# Mutations in a nanobody designed against nucleoid-associated protein ThvES_00016890

Target, nucleoid-associated protein ThvES_00016890 from Epsilonproteobacteria: MFGKLGDLDLSEFQNAFTEMQKKVKESEAEAEEKLLKAKAGGGMVEATINGKGEFVDISIDESLSDDFDSLKILLIAVVNDALKMAKEEQKKSAMNIVSNSLGGMR

Starting nanobody, numbered sequentially along the chain: QVQLQESGGGLVQAGGSLRLSCAVSGIFISDYDPYWYRQAPGKQRELVAIITTYDNTLYADSAKGRFTISRDNTKNTVYLQMDNLKPEDTAVYYCNAADDDGSYWGQGTQVTVSS

Modelled complex:
């Protein structure tokens, strides 16, 4: 009796756990491919960050080449905004994985 | 018709405070990044303060610790609180609202700080 009920409960738990691990790995791969863009100064400075929180590009308008003070302010703006975007994206992905795993158990 | 109108400037003694307002019409300020700039006689216009898309505030070194940018989206208004004013802060102050496509400028308000 224990083996049959235990086998059913253990088997469903193992399947749910395996599917959760698979979804975590897929989410990590998707995060790396997802690009988020922060802009400041009407687009004079732009930063592109992926869902893993890695910067992949910074774009600076030539009008800032001799305005070092403005460049510093706008760079800090885009870096801080991009980091916040990546954190929010990571938080959403983690919550979705947890919710879907619990919903899969019925 | 988009209009940005600054107010609250004037003459103040060193160490004093002023609060600038920028009333916005024709657009919603919540859709733009607000900026304050200033231009002293014989100098280039300089960035003073910004609110970023994610509501972070940043300031020029000359303004840090003394100036505070804020906005009230329900009043469609941007503010600059200026404390511990110095003669070096004497300038025309401009409100600017910017997005990816361009920007809108106010006419400016004069701030004069006497020693």
């Amino acid at each position: 009796m224990f083996g049959k009920l235990g086998d059913l409960d253990l088997s469903e738990f193992q399947n749910a756990f395996t599917e959760m691990q698979k979804k975590v790995k897929e989410s990590e791969a998707e995060a790396e491919e997802k690009l988020l863009k922060a802009k400041a100064g009407g687009g004079m400075v732009e930063a592109t960050i992926n869902g893993k929180g890695e910067f992949v590009d910074i774009s600076i308008d030539e009008s800032l080449s001799d305005d070092f003070d403005s460049l510093k302010i706008l760079l800090i703006a885009v870096v801080n905004d991009a980091l916040k975007m990546a954190k929010e994206e990571q938080k959403k992905s983690a919550m979705n994985i947890v919710s879907n795993s619990l919903g899969g158990m019925r | 018709q988009v209009q940005l109108q600054e107010s609250g400037g004037g003459l103040v003694q060193a160490g004093g405070s002023l609060r600038l307002s920028c009333a916005v019409s024709g657009i919603f300020i919540s859709d733009y990044d607000p900026y304050w700039y200033r231009q002293a006689p014989g100098k280039q216009r300089e960035l003073v303060a910004i609110i970023t898309t994610y509501d972070n505030t940043l300031y020029a070194d000359s303004a840090k610790g003394r100036f505070t940018i804020s906005r009230d989206n329900t009043k469609n208004t941007v503010y600059l609180q200026m404390d511990n004013l110095k003669p070096e802060d004497t300038a025309v102050y401009y409100c600017n609202a910017a997005d990816d496509d361009g920007s809108y400028w106010g006419q400016g308000t004069q701030v004069t700080v006497s020693s």

All structures and outcomes described here are computational predictions, and no binding has been measured.

## Trial 1

Mutating nanobody Asp33 to Glu in CDR1 and Asp99 to Glu in CDR3 is computed to be neutral, so the starting design remains the parent sequence, the best design so far. Asp33 only grazes target Lys39. The longer Glu33 hydrogen-bonds to the backbone of target Gly41 but lies near the target's acidic Asp81, and repulsion may offset the gain. Position 99 stays in marginal contact with target Gly42.

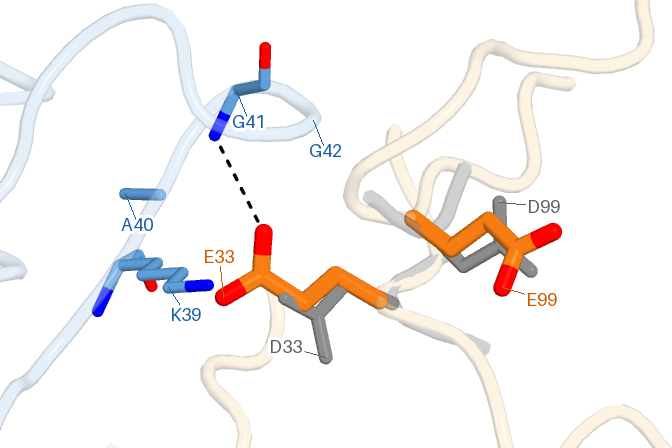
Asp33 to Glu and Asp99 to Glu beside target Lys39, Ala40, Gly41 and Gly42, with old side chains in gray, new ones in orange and target residues in blue. Only one of the repeated predictions is pictured each time, with dashes for its possible hydrogen bonds; the text goes by what most predictions agree on, which may be fewer bonds.

## Trial 2

Leu58 to Tyr in CDR2, with Ala98 to Val in CDR3, is expected to hurt. Leu58 rests on Ile73, Ile76 and Ala77, a hydrophobic patch on a target helix, while Ala98 just reaches target Gly42. The variant cannot be placed reliably on the target. An aromatic ring may be too bulky for the patch, although Val98 could also be responsible.

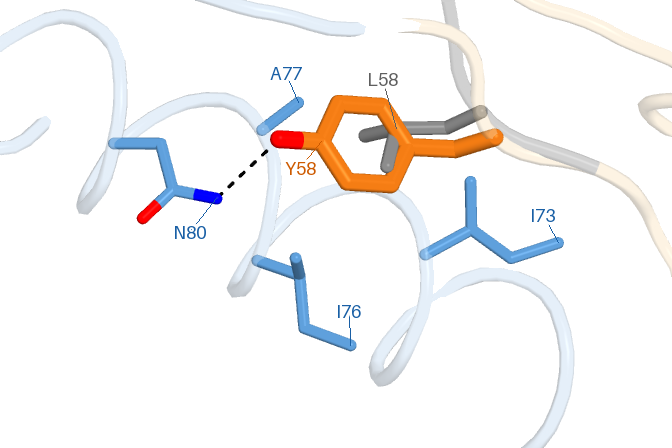
Leu58 to Tyr with target Ile73, Ile76, Ala77 and Asn80.

## Trial 3

The combination of Tyr54 to Phe in CDR2 and Asp100 to Met in CDR3 is computed to be unfavorable. Tyr54 lies against Asp81, Lys84 and Met85 of the target helix, and Asp100 forms a salt bridge with Lys39 on a target strand. No dependable binding mode emerges. Phe lacks only a hydroxyl, whereas Met cannot form the salt bridge, making the lost charge a plausible but unproven cause.

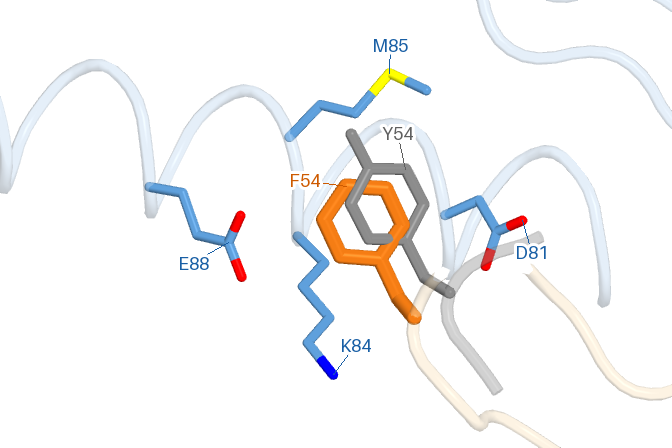
Tyr54 to Phe with target Asp81, Lys84, Met85 and Glu88.

## Trial 4

Together, Leu58 to Gln and Asp99 to His are computed to be strongly favorable, and both enter the parent sequence. Gln58 keeps target Ile73 and Ile76 but releases Ala77. Nanobody Ile50 now packs against Ala77 in place of Thr52, and nanobody Asn56 settles against target Asn80. His99, like Asp99, only skims target Gly42. The gain may come from this repacking of CDR2 or from removing a negative charge in CDR3.

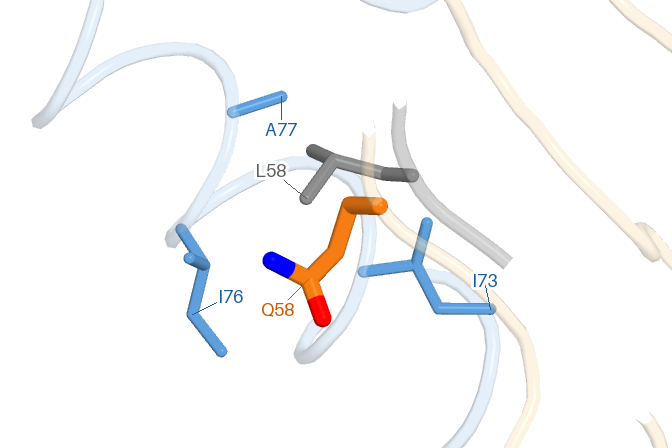
Leu58 to Gln with target Ile73, Ile76 and Ala77.

## Trial 5

Asp33 to Tyr, paired with Tyr59 to His in CDR2, is expected to hurt considerably. Where Asp33 brushes target Lys39 and Ala40, Tyr33 packs against Lys39, and nanobody Gln58 gains contact with target Ala77. Position 59 remains at the fringe of target Ile73. The contacts do not explain the decline.

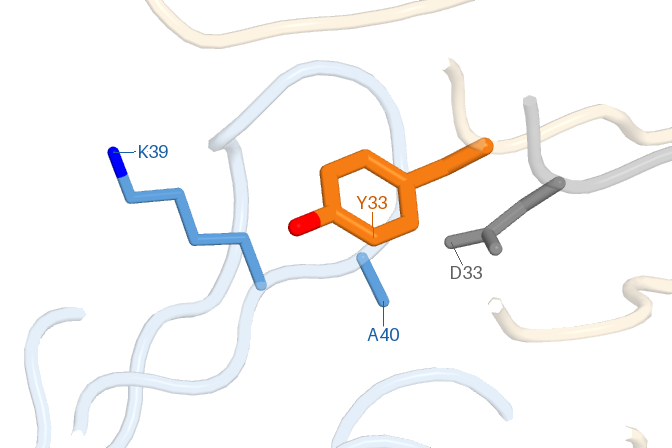
Asp33 to Tyr with target Lys39 and Ala40.

## Trial 6

Changing Asp33 to Thr and, in CDR2, Thr52 to Leu is computed to be highly unfavorable. In the parent sequence, Asp33 is peripheral, but Thr52 sits against target Asp81 and hydrogen-bonds to it. The variant's placement is uncertain. Leu has no hydroxyl to offer the carboxylate, which may be the problem, though Thr33 cannot be excluded.

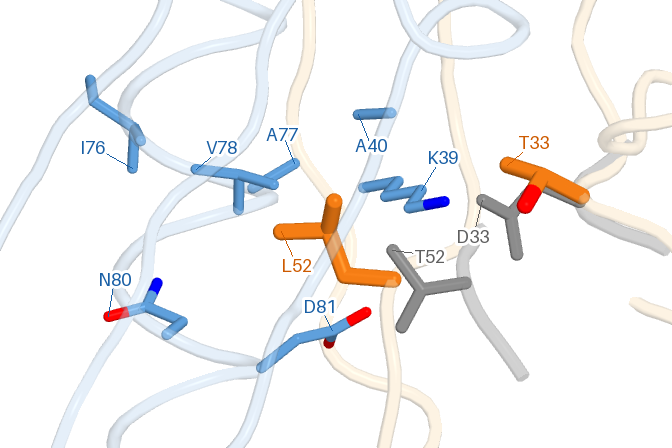
Thr52 to Leu and Asp33 to Thr, overlaid on the parent's pose, with target Lys39, Ala40, Ile76, Ala77, Val78, Asn80 and Asp81.

## Trial 7

With Tyr54 to Glu and Gln58 to Met, the effect is expected to be very unfavorable. Tyr54 covers target Asp81, Lys84 and Met85, and Gln58 covers target Ile73 and Ile76, but no trustworthy complex is obtained once they are replaced. Glu54 would bring a negative charge toward Asp81. Met58 looks chemically suited to the isoleucines, although its own effect is unknown.

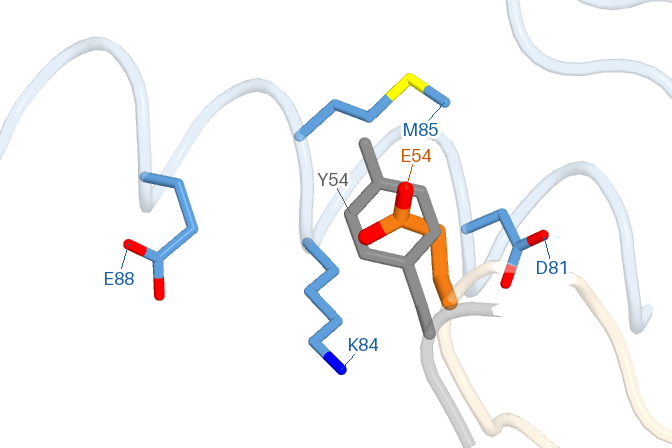
Tyr54 to Glu with target Asp81, Lys84, Met85 and Glu88.

## Trial 8

Tyr54 to Lys and Gln58 to His are jointly expected to hurt badly. The same two contacts with the target helix are altered, and the nanobody's position is again unresolved. Lys54 could pair with target Asp81 but would also approach the positive Lys84. His58, like Tyr58 earlier, puts a rigid ring where an open-chain residue fits the isoleucines.

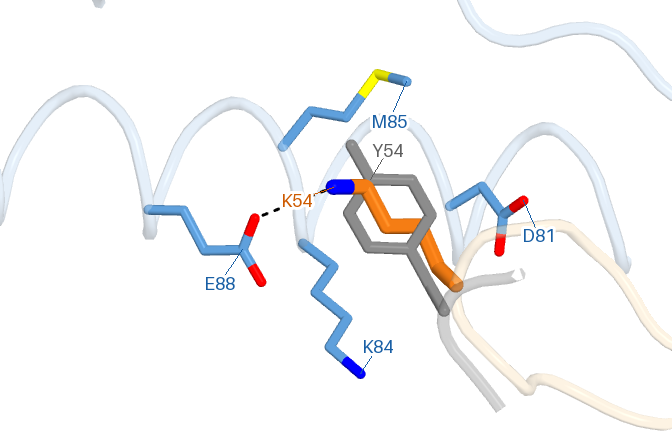
Tyr54 to Lys with target Asp81, Lys84, Met85 and Glu88.

## Trial 9

Mutation of Thr52 to Glu and Tyr59 to Thr is computed to be strongly unfavorable. The variant has no reliable docked structure. Glu52 would replace a hydrogen-bond donor to target Asp81 with a repelling carboxylate. Tyr59 hardly meets target Ile73, but both variants that replace it fare poorly, so it may support the nanobody's own structure.

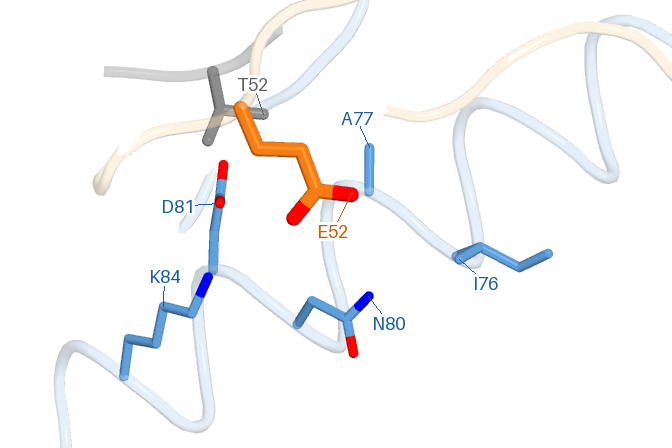
Thr52 to Glu with target Ile76, Ala77, Asn80, Asp81 and Lys84.

## Trial 10

Tyr35 to Leu in CDR1, alongside Ile50 to Lys in CDR2, is expected to hurt severely. Tyr35 hydrogen-bonds to the backbone of Gly41 in a target loop and packs against Gly41 and Leu74, while Ile50 covers target Ala77. The prediction yields no convincing arrangement. Leu35 cannot make the side-chain hydrogen bond, and Lys50 would put a charge on a nonpolar surface; either could suffice.

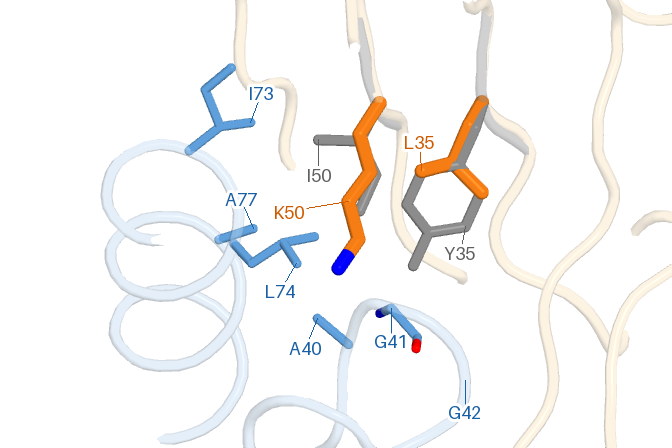
Tyr35 to Leu and Ile50 to Lys, overlaid on the parent's pose, with target Ala40, Gly41, Gly42, Ile73, Leu74 and Ala77.

## Trial 11

Replacing Tyr54 with Leu and Gln58 with Val is expected to help, and both mutations join the parent sequence. Leu54 gives up packing on target Lys84 but keeps Asp81, Met85 and the backbone hydrogen bond to Lys84, so these contacts need no aromatic ring. Val58 adds target Ala77 to Ile73 and Ile76. Compact aliphatic side chains appear to suit both sites, although their contributions cannot be separated.

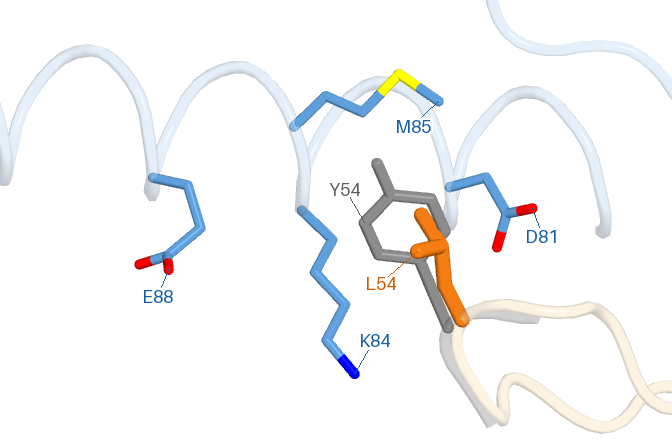
Tyr54 to Leu with target Asp81, Lys84, Met85 and Glu88.

## Trial 12

Asn56 to Thr in CDR2 and Asp100 to Glu are computed to make little net difference, and neither is retained. Asn56 packs against target Asn80 and hydrogen-bonds to its backbone and to Asp81. Thr56 leaves Asn80 and bonds to Asp81 and Lys84 instead. Glu100 preserves the salt bridge with target Lys39 but comes close to target Glu46, so a small gain and a small penalty may cancel.

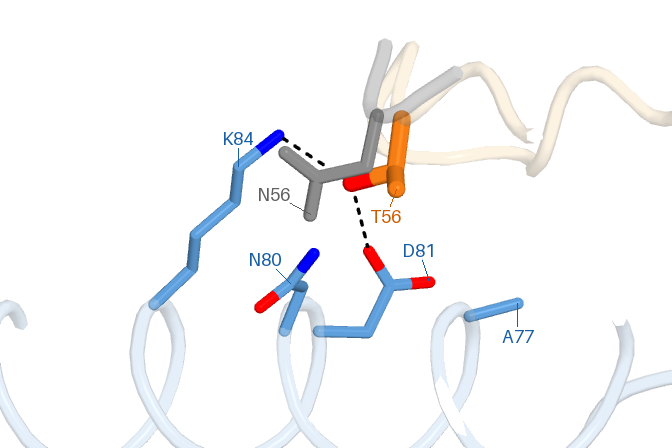
Asn56 to Thr with target Ala77, Asn80, Asp81 and Lys84.

## Trial 13

Introducing Leu54 to Arg with His99 to Leu is computed to be unfavorable. Arg54 keeps the contacts of Leu54 and adds packing on target Lys84, nanobody Thr52 regains target Ala77, and Leu99 stays at the edge of target Gly42. However, nanobody Asp100 loses its salt bridge with target Lys39. That loss, or the positive charge beside Lys84, may outweigh the added packing.

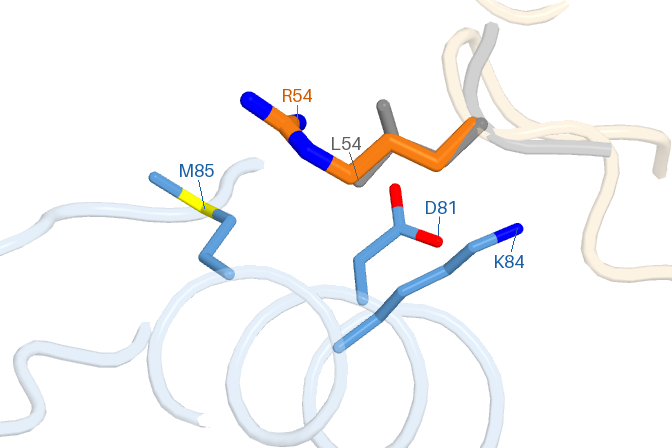
Leu54 to Arg with target Asp81, Lys84 and Met85.

## Trial 14

Asn56 to Asp, combined with Asp100 to Gly, is expected to hurt substantially. Asp56 still packs on target Asn80, and gains a salt bridge to Lys84 and a hydrogen bond to the Asp81 backbone, but sits near the like charge of Asp81. Gly100 abandons target Lys39 and only grazes Gly42, while nanobody Ala98 meets target Gly41. The new contacts apparently do not compensate for the repulsion and the lost salt bridge.

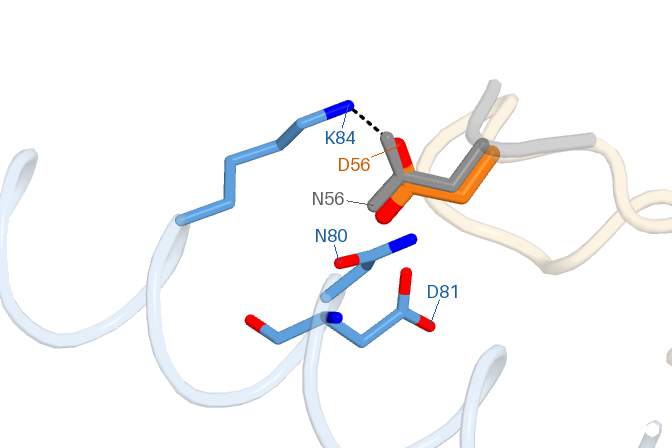
Asn56 to Asp with target Asn80, Asp81 and Lys84.

## Trial 15

Pro34 to Leu in CDR1 and Asn56 to Thr are together computed to be favorable, and the parent sequence takes both. Thr56 again trades target Asn80 for hydrogen bonds to both Asp81 and Lys84, which suits a hydroxyl able to donate and accept. Neither Pro34 nor Leu34 contacts the target consistently. Since Thr56 brings no net gain in trial 12, Leu34 may help indirectly through the shape of CDR1, or Glu100 may have masked a benefit there.

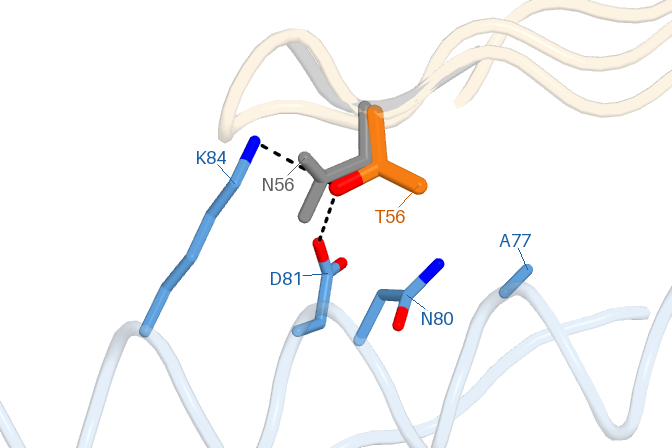
Asn56 to Thr with target Ala77, Asn80, Asp81 and Lys84.

## Trial 16

Asp55 to Ser in CDR2, with Ala98 to Gly, is expected neither to help nor to hurt, leaving the parent sequence unchanged. Both Asp55 and Ser55 only skirt target Lys84, and Gly98 drops the faint contact of Ala98 with target Gly42. These side chains seem to contribute little to the interface.

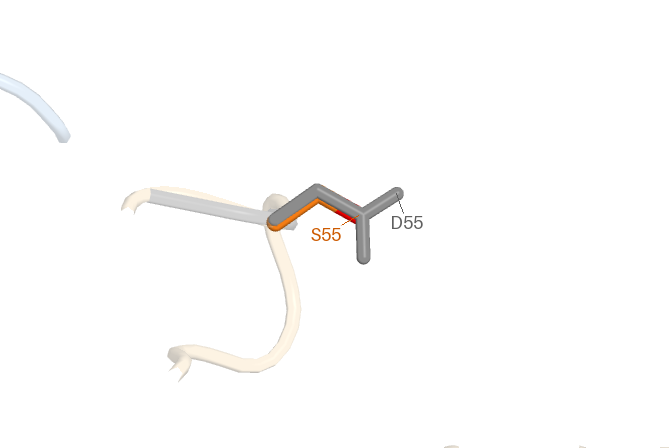
Asp55 to Ser, with no target residue near enough to be drawn.

## Final design and target preferences

The best design is that of trial 15, which carries Pro34 to Leu, Tyr54 to Leu, Asn56 to Thr, Leu58 to Val and Asp99 to His. It is computed to be far more favorable than the start, with a confidently predicted interface.

Final nanobody: QVQLQESGGGLVQAGGSLRLSCAVSGIFISDYDLYWYRQAPGKQRELVAIITTLDTTVYADSAKGRFTISRDNTKNTVYLQMDNLKPEDTAVYYCNAAHDDGSYWGQGTQVTVSS

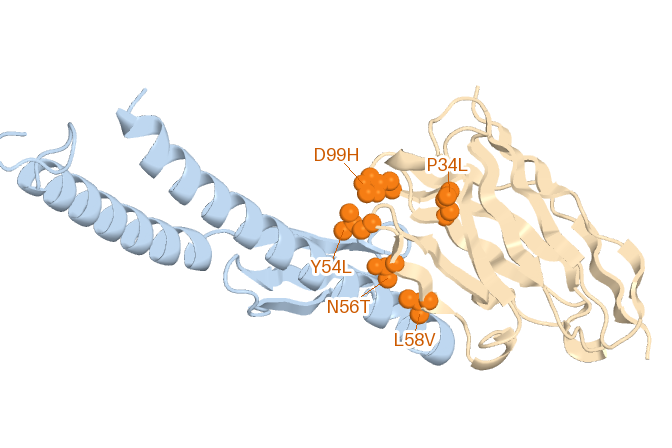
The final complex, with the target in pale blue, the nanobody in pale orange and side chains that differ from the start as orange spheres.

The predictions favor a binder that follows the changing chemistry of the target helix. Its hydrophobic stretch of Ile73, Leu74, Ile76 and Ala77 is covered by aliphatic side chains: nanobody Val58, Ile50 and framework Leu47. Further along, target Asp81 suits small, neutral hydrogen-bond donors, here Thr52 and Thr56, with Thr56 also engaging Lys84. Nanobody Leu54 packs over target Asp81, Lys84 and Met85 and bonds to Lys84 through its backbone.

Around the helix, the favored design uses nanobody Tyr35 to hydrogen-bond to the target Gly41 backbone, an acid at position 100 to pair with target Lys39, and framework Asp61 to pair with target Lys72. Every variant that loses the Lys39 salt bridge is predicted to fare worse.

The predictions also argue against rings at position 58, charges at 50 or 54, acids at 52 or 56 beside target Asp81, and replacing Tyr35, Thr52 or Tyr59. Because every trial changes two residues, these position-specific preferences remain inferences.